# Designing an antibody Fv against a Listeria cupin protein

The target is the (S)-ureidoglycine aminohydrolase cupin domain-containing protein from Listeria booriae.

Target sequence: MSVLKVVKKPIIAKAVQFTGDNSFSINALIALCGSVDVYEECFFFKDGELFVRTLEGEFRVTKGSYVIKGNFNEFWAIKEHIFNETYEIT

Starting Fv, with each chain numbered sequentially: VH: EVQLVESGGGLVQPGGSLRLSCAASGYTTDSNNRHWVRQAPGKGLEWVGMIITVLGRTRFNPNFKDRFTISADTSKNTAYLQMNSLRAEDTAVYYCATYVNGVDLRDYWGQGTLVTVSS VL: DIQMTQSPSSLSASVGDRVTITCKSSQSLYRSHLKINLLAWYQQKPGKAPKLLIYWGSNLASGVPSRFSGSGSGTDFTLTISSLQPEDFATYYCQQSAYRPKTFGQGTKVEIK

Computed backbone of the complex, before any changes:
């Protein structure tokens, strides 16, 4: 087995910041999703915490994290400080 | 702009099968959902089901679940409606639709494809 | 399934008239966590696909003229056309998406008087 050296292809994506369980944040997520149907299939609350469904599992979206919509309409979340170091807002 | 084109309709005998396609094209590929809606001649609209394409999650009108399945090929931006065990009451125009949110919500629909089930 | 009942089933009106169509659901369409009524209005002209007019009870869809408005909450909803135009003669459907399967009202045909 070997460790590969890789470089991520640059993509333009859409993002919203999750600021907690409030109507502003949730409406932003619905807008990112394109409809309530997509929002309800891809996101859920459990024990007061937001989770995002991905092909690799369900992951917690912490307050302040950014939710990213990729080129294949997939969603994931990234913590605020990592977002600030790895993404540019254009 | 998103454009949807349905295909695969036609005349089929009762008990037969058809697969409808809903191909999407256009400037934006933000569409992550497909809905199928049918309309029998002279009648109202009936929701058939939907797919959330990236996760492959589907939801169906119970009236169709055991006879109809929805799938998608994301590499082709195409959703499919597989219809089996067709009956005369399935005769309808079948529309596909997708919903995209910009400033405000917008829907895009194909022109529909006619399925005629006749003995 | 959630029953959606529109009134009237048809109406005749003249250009410039104010038109009101009602839609009643068998259960509340209000989703309290989202603070949204999951009710939409669609317009359909003969031989054409439906077109979204109003979503979430009262929000105007992209590109829809401001003479269209939606109101109501819970189980009772209204579509209003403030000044009917020639292009507004069509059939109108309400649709609920709060419960699955999604269901449409039976339609209201708006005809020229």
């Amino acid at each position: 087995m070997s460790v590969l050296k890789v470089v991520k292809k640059p993509i333009i994506a859409k993002a919203v910041q999750f600021t907690g369980d409030n109507s502003f944040s949730i409406n932003a997520l619905i807008a990112l999703c394109g409809s309530v149907d997509v929002y309800e299939e891809c996101f859920f609350f459990k024990d007061g915490e937001l989770f995002v469904r991905t092909l690799e599992g369900e992951f917690r979206v912490t307050k302040g994290s950014y939710v990213i919509k990729g080129n294949f309409n997939e969603f994931w979340a990234i913590k605020e400080h990592i977002f600030n170091e790895t993404y540019e807002i254009t | 702009e998103v454009q949807l084109v349905e295909s695969g309709g036609g005349l089929v005998q009762p008990g037969g099968s058809l697969r409808l396609s809903c191909a999407a094209s256009g400037y934006t590929t933000d569409s992550n959902n497909r809905h199928w809606v049918r309309q029998a001649p002279g009648k109202g609209l009936e929701w058939v089901g939907m797919i959330i394409t990236v996760l492959g999650r589907t939801r169906f009108n119970p009236n169709f679940k055991d006879r109809f399945t929805i799938s998608a090929d994301t590499s082709k931006n195409t959703a499919y409606l597989q219809m089996n065990s067709l009956r005369a009451e399935d005769t309808a125009v079948y529309y596909c639709a997708t919903y995209v949110n910009g400033v405000d919500l917008r829907d895009y629909w194909g022109q529909g494809t006619l399925v005629t089930v006749s003995s | 399934d959630i029953q959606m009942t529109q009134s009237p089933s048809s109406l005749s009106a003249s250009v410039g008239d104010r038109v009101t169509i009602t839609c009643k659901s068998s259960q509340s369409l209000y989703r309290s966590h989202l603070k949204i009524n999951l009710l939409a209005w669609y317009q359909q002209k003969p031989g054409k696909a439906p077109k979204l007019l109003i979503y979430w009870g009262s929000n105007l869809a992209s590109g829809v003229p401001s003479r269209f408005s939606g109101s109501g909450s819970g189980t009772d909803f209204t579509l209003t056309i403030s000044s009917l135009q020639p292009e507004d003669f069509a059939t109108y459907y309400c649709q609920q998406s709060a419960y699955r399967p999604k269901t449409f009202g039976q339609g209201t045909k708006v005809e020229i008087k």

All structures and outcomes here come from computation, not from experiment.

## Trial 1

Heavy D30 salt-bridges target K14, heavy S31 hydrogen-bonds to target N73, heavy Y99 grazes target G34 and S35, and light L38 rests on target V36. What follows from heavy D30->F, S31->R and Y99->W with light L38->K?

Result: The predicted effect is negative, so the start remains the incumbent, the best design so far and the base for each trial. In a different pose, heavy R31 pairs with target D21 and light K38 with target E41, while neither new aromatic finds a lasting partner.

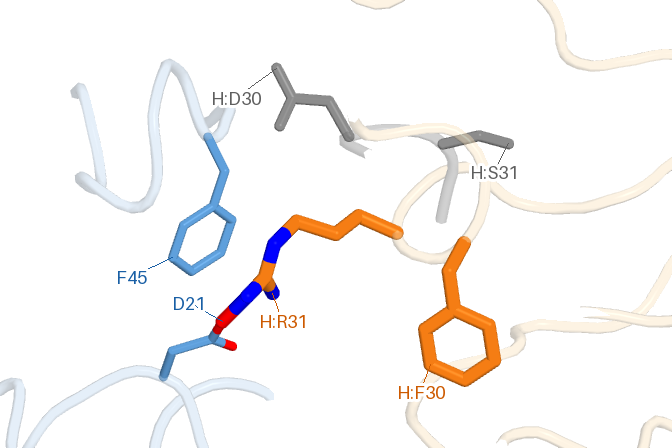
Heavy D30->F and S31->R near target D21 and F45, with the old binder overlaid on the new pose, old side chains gray, new ones orange and target residues blue. These views use one predicted model apiece and draw its polar contacts as dashes; the description keeps to bonds found in a majority of the models.

## Trial 2

Heavy D30 pairs with target K14, heavy N32 hydrogen-bonds to target C33's backbone, heavy I52 contacts target V38 and E41, and light I36 brushes target N27 and I30. How do heavy D30->A, N32->G and I52->T with light I36->L fare?

Result: Predicted affinity decreases. Heavy T52 keeps both contacts, but the bonds to target K14 and C33 disappear, plausibly because alanine and glycine lack polar side chains.

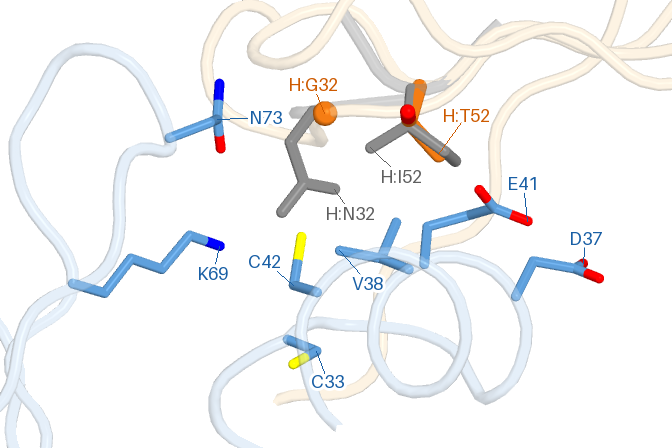
Heavy I52->T and N32->G near target C33, V38, E41 and N73.

## Trial 3

Light K102, in CDR-L3, salt-bridges target D37. What does light K102->R do?

Result: The calculation disfavors it. The bridge survives, but contacts shift elsewhere, with light W56 leaving target V36. The bulkier charged group may fit less well.

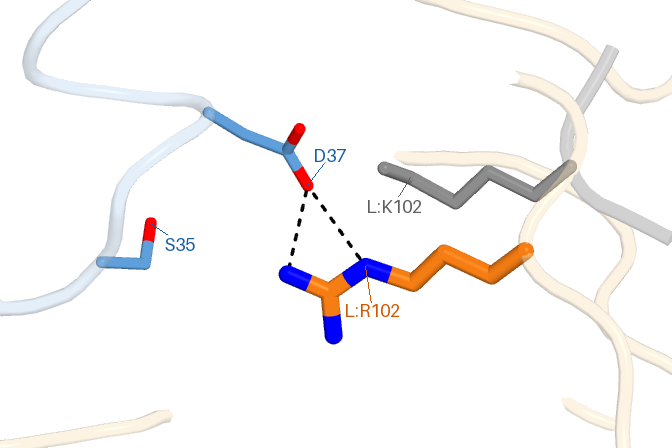
Light K102->R beside target S35 and D37.

## Trial 4

Heavy I52 contacts target V38 and E41, heavy V54 target N73 and E74, and heavy N101 target A31 and G34. Heavy R57 bridges to target E41 but lies near the like-charged target R53. What comes of heavy I52->M, V54->L, R57->K and N101->V?

Result: This is a predicted gain, and all four changes enter the incumbent. Heavy M52 adds target D37, heavy L54 meets target V38, N73 and F75, and heavy V101 adds target I30 and a backbone hydrogen bond to target G34. Heavy K57 keeps the bridge without crowding target R53. Fuller packing and less repulsion probably contribute, though no single change can be credited.

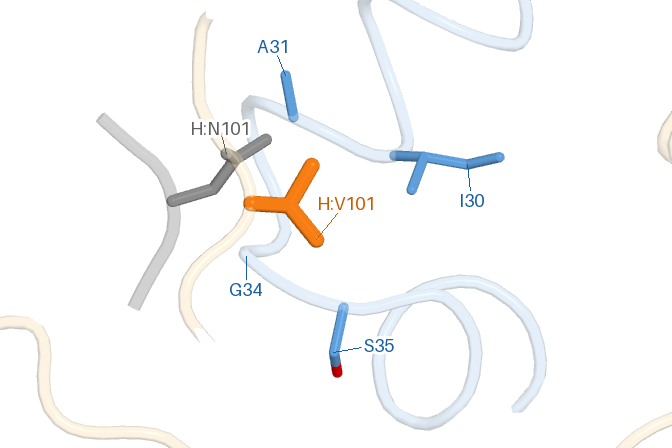
Heavy N101->V beside target I30, A31, G34 and S35.

## Trial 5

Heavy R59 salt-bridges target E41, and light L34 lies against target Y39 and E40. Heavy V100 skims target G34, and light I36 target N27 and I30. What about heavy R59->E and V100->I with light L34->Y and I36->L?

Result: The predicted loss is large. Light Y34 adds packing and a hydrogen bond to target E40, but heavy E59 faces the acidic target D37 and E41, where repulsion likely outweighs those additions.

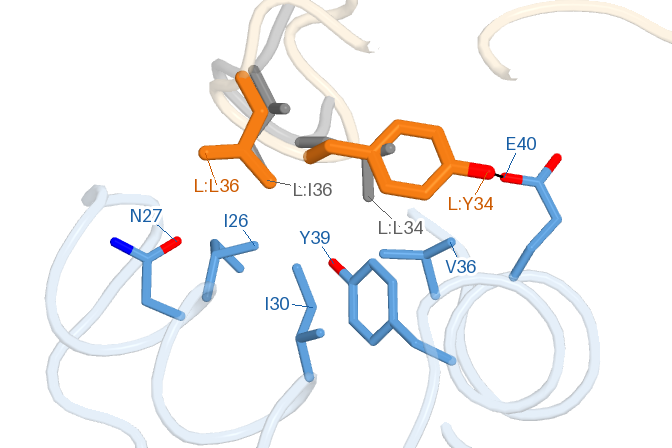
Light L34->Y and I36->L near target I30, V36, Y39 and E40.

## Trial 6

Heavy N32 bonds to target C33's backbone, heavy Y99 grazes target G34, heavy G102 grazes target A31, and light W56 covers target I30 and V36. How do heavy N32->G, Y99->I and G102->A with light W56->F compare?

Result: They are predicted to weaken binding. Heavy A102 settles on target A31, perhaps displacing heavy V101, which loses target A31 and G34. The smaller light F56 reaches only target V36, and heavy G32 loses its hold.

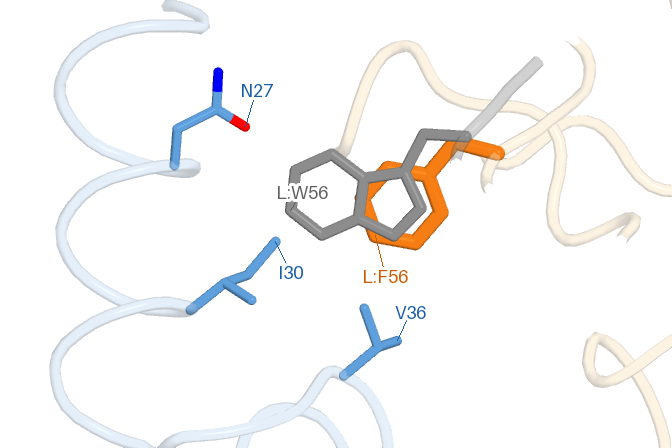
Light W56->F beside target N27, I30 and V36.

## Trial 7

Heavy L55 contacts target V38, E41 and C42, and heavy V101 target I30, A31 and G34. Light K35 salt-bridges target D21, and light L38 meets target V36. What happens with heavy L55->Y and V101->I plus light K35->Y and L38->W?

Result: Predicted affinity decreases sharply. Heavy Y55 bonds to target N73's backbone but leaves target E41 and C42, heavy I101 loses the backbone bond to target G34, and light Y35 trades the salt bridge for hydrogen bonds. Added bulk and lost charge may both matter.

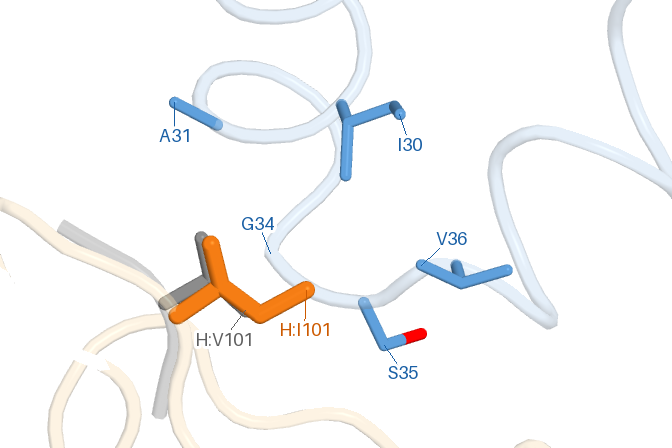
Heavy V101->I beside target I30, A31, G34 and S35.

## Trial 8

Heavy L55 lies against target V38, E41 and C42, and heavy K57 pairs with target E41. Light R31 brushes target E40, to which light H33 hydrogen-bonds. What do heavy L55->A and K57->V with light R31->N and H33->Y do?

Result: The calculation strongly disfavors them. No reliable pose emerges, so the new contacts are unknown. Removing two positive charges opposite an acidic surface is one possible cause.

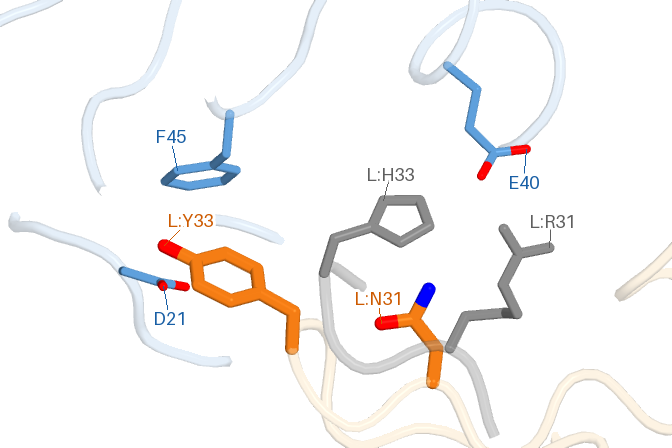
Light H33->Y and R31->N, overlaid on the earlier pose, near target D21, E40 and F45.

## Trial 9

Heavy D30 pairs with target K14, and light K102 with target D37. Heavy L55 contacts target V38, E41 and C42, while heavy Y99 skims target G34. How do heavy D30->Q, L55->V and Y99->L with light K102->R fare?

Result: The predicted effect is strongly negative. Light R102, already disfavored alone, keeps its bridge, but none of the three new heavy residues holds a stable contact. Valine may be too short at heavy 55.

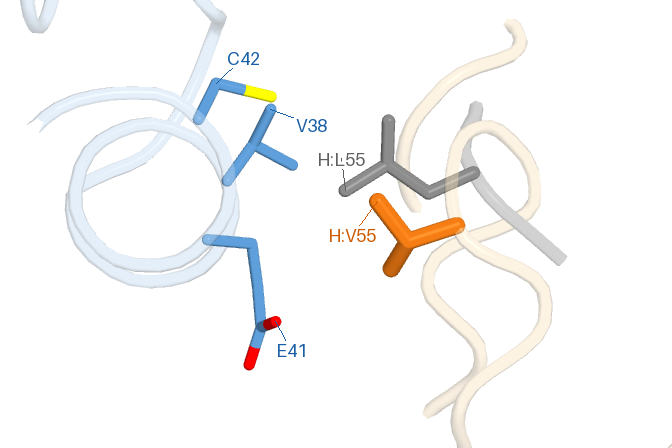
Heavy L55->V beside target V38, E41 and C42.

## Trial 10

Light R100, in CDR-L3, lightly touches target D37 and E41. What is the effect of light R100->D?

Result: It brings a predicted loss. The new carboxylate sits near target D37, suggesting that charge matters even where contact is slight.

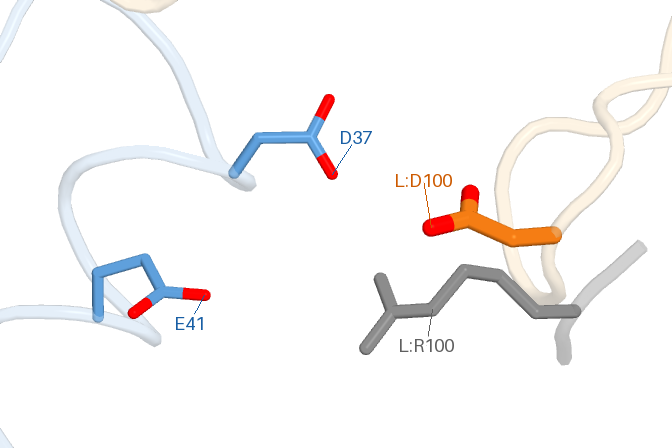
Light R100->D beside target D37 and E41.

## Trial 11

Heavy L54, in CDR-H2, rests against target V38, N73 and F75. What does heavy L54->T do?

Result: Predicted affinity is about unchanged, and the incumbent stays. Threonine contacts only target N73, so leucine's wider reach appears dispensable.

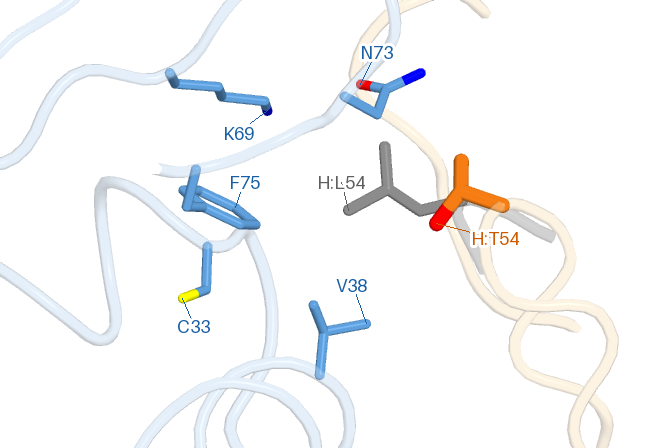
Heavy L54->T near target V38, N73 and F75.

## Trial 12

Heavy N33 grazes target G34 and S35, and heavy G102 target A31. Light L34 contacts target Y39 and E40, and light L38 target V36. What follows from heavy N33->S and G102->Q with light L34->A and L38->W?

Result: They are predicted to weaken binding greatly. The pose is too uncertain for contacts to explain why.

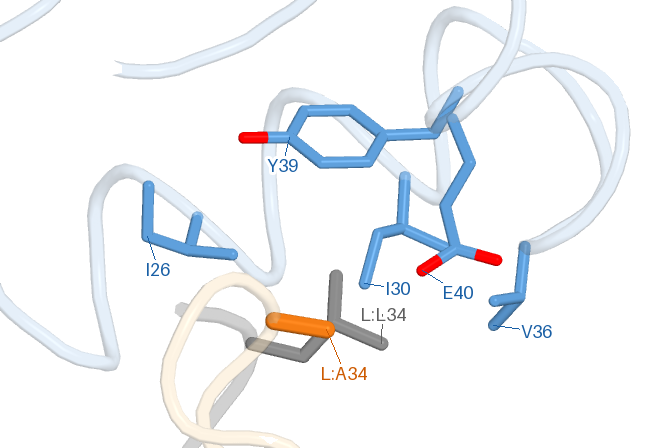
Light L34->A, overlaid on the earlier pose, near target V36, Y39 and E40.

## Trial 13

Heavy L54 contacts target V38, N73 and F75. What happens when heavy L54->V restores the starting residue?

Result: Predicted affinity decreases. Valine keeps only target N73, just as the tolerated threonine does, so its own contacts do not explain the difference. The cost may lie with neighboring heavy L55, which here loses target V38 and C42.

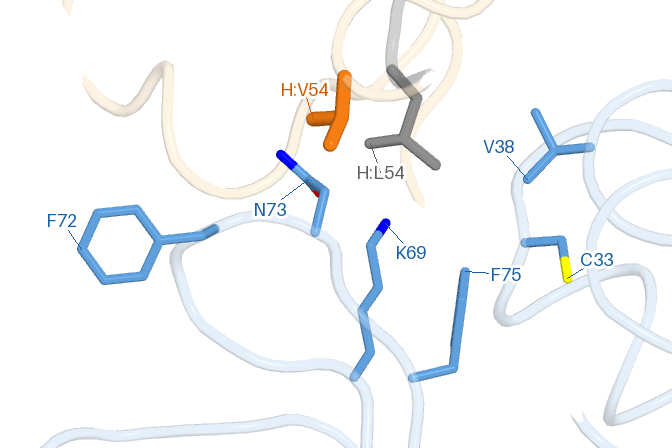
Heavy L54->V near target V38, N73 and F75.

## Trial 14

Heavy N33, in CDR-H1, skims target G34 and S35. How does heavy N33->D fare?

Result: The calculation favors it, and it joins the incumbent. Heavy D33 hydrogen-bonds to target S35, and heavy L54 gains target K69. A carboxylate is a good hydrogen-bond acceptor, which may outweigh the nearby charge of target D37 and heavy V101's lost backbone bond.

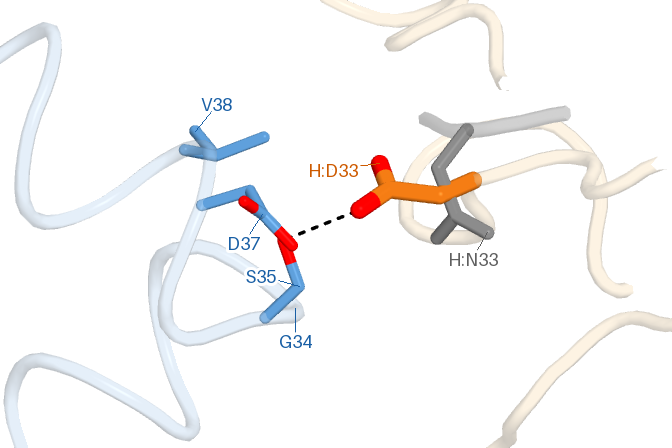
Heavy N33->D beside target G34, S35, D37 and V38.

## Trial 15

Heavy D33 bonds to target S35, heavy L54 contacts target K69, N73 and F75, heavy K57 pairs with target E41, and light L34 meets target Y39. What comes of heavy D33->S, L54->V and K57->R with light L34->F?

Result: A large predicted loss follows, and the pose shifts. Light F34 packs more widely, but heavy S33 loses the hydrogen bond, and heavy R57 sits near target R53 with no salt bridge. These polar costs probably exceed any packing benefit.

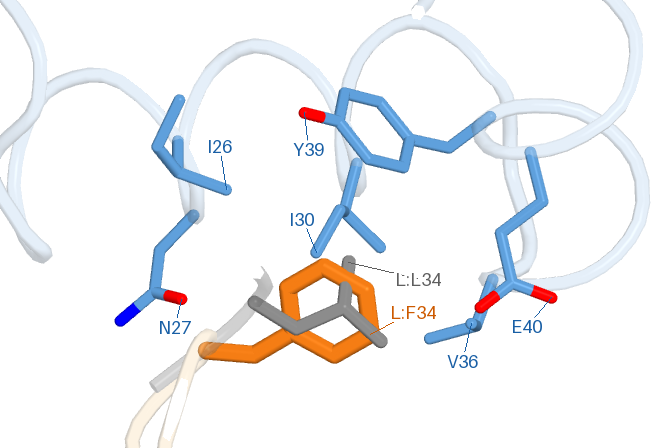
Light L34->F near target I26, I30, V36, Y39 and E40.

## Trial 16

Heavy V101 contacts target A31 and G34, and light L38 target V36. Light R31 pairs with target E40, and light R100 with target D37. What about heavy V101->L with light R31->I, L38->F and R100->E?

Result: The predicted effect is negative. Heavy L101 meets target I30 and A31, and light F38 keeps target V36. The likely cost is that both salt bridges vanish and light E100 faces the like-charged target D37.

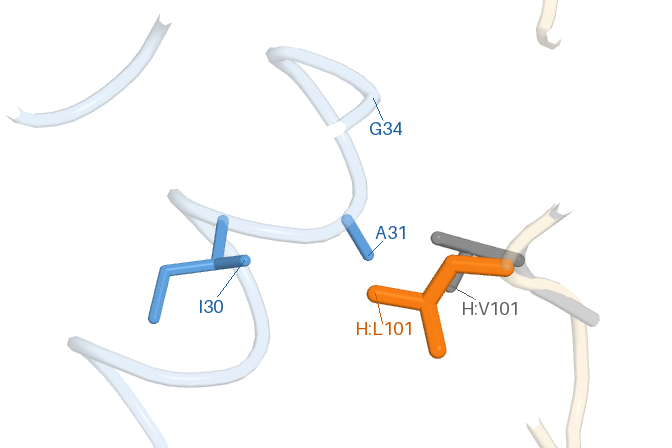
Heavy V101->L beside target I30, A31 and G34.

## What this target wants

The best design comes from trial 14 and carries heavy N33->D, I52->M, V54->L, R57->K and N101->V. It shows a large predicted gain over the start, with a confidently modelled interface.

Final sequence: VH: EVQLVESGGGLVQPGGSLRLSCAASGYTTDSNDRHWVRQAPGKGLEWVGMIMTLLGKTRFNPNFKDRFTISADTSKNTAYLQMNSLRAEDTAVYYCATYVVGVDLRDYWGQGTLVTVSS VL: DIQMTQSPSSLSASVGDRVTITCKSSQSLYRSHLKINLLAWYQQKPGKAPKLLIYWGSNLASGVPSRFSGSGSGTDFTLTISSLQPEDFATYYCQQSAYRPKTFGQGTKVEIK

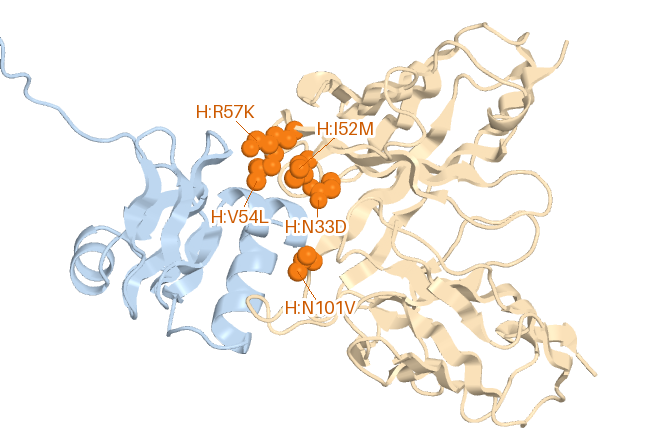
The final complex, with the target pale blue, the binder pale orange and side chains that differ from the start as orange spheres.

The predictions favor positive side chains facing the target's acids: heavy K57 and R59 at target E41, light R100 and K102 at target D37, light R31 at target E40, and light K35 at target D21. Lysine is preferred to arginine at light 102. Heavy 33 is a local exception, favoring an aspartate that bonds to target S35.

They also favor medium-sized hydrophobic residues: heavy M52 and L55 around target V38 and E41, heavy V101 on target A31 and G34, and light L34 and L38 on target Y39 and V36 respectively. The larger light W56 spans target I30 and V36. Heavy 54 accepts leucine or threonine better than valine.

The calculation disfavors an acid at light 100. It also disfavors combinations that put an acid at heavy 59, resize heavy L55 or put aromatics at light 34 or 38, though those changes are never tested alone.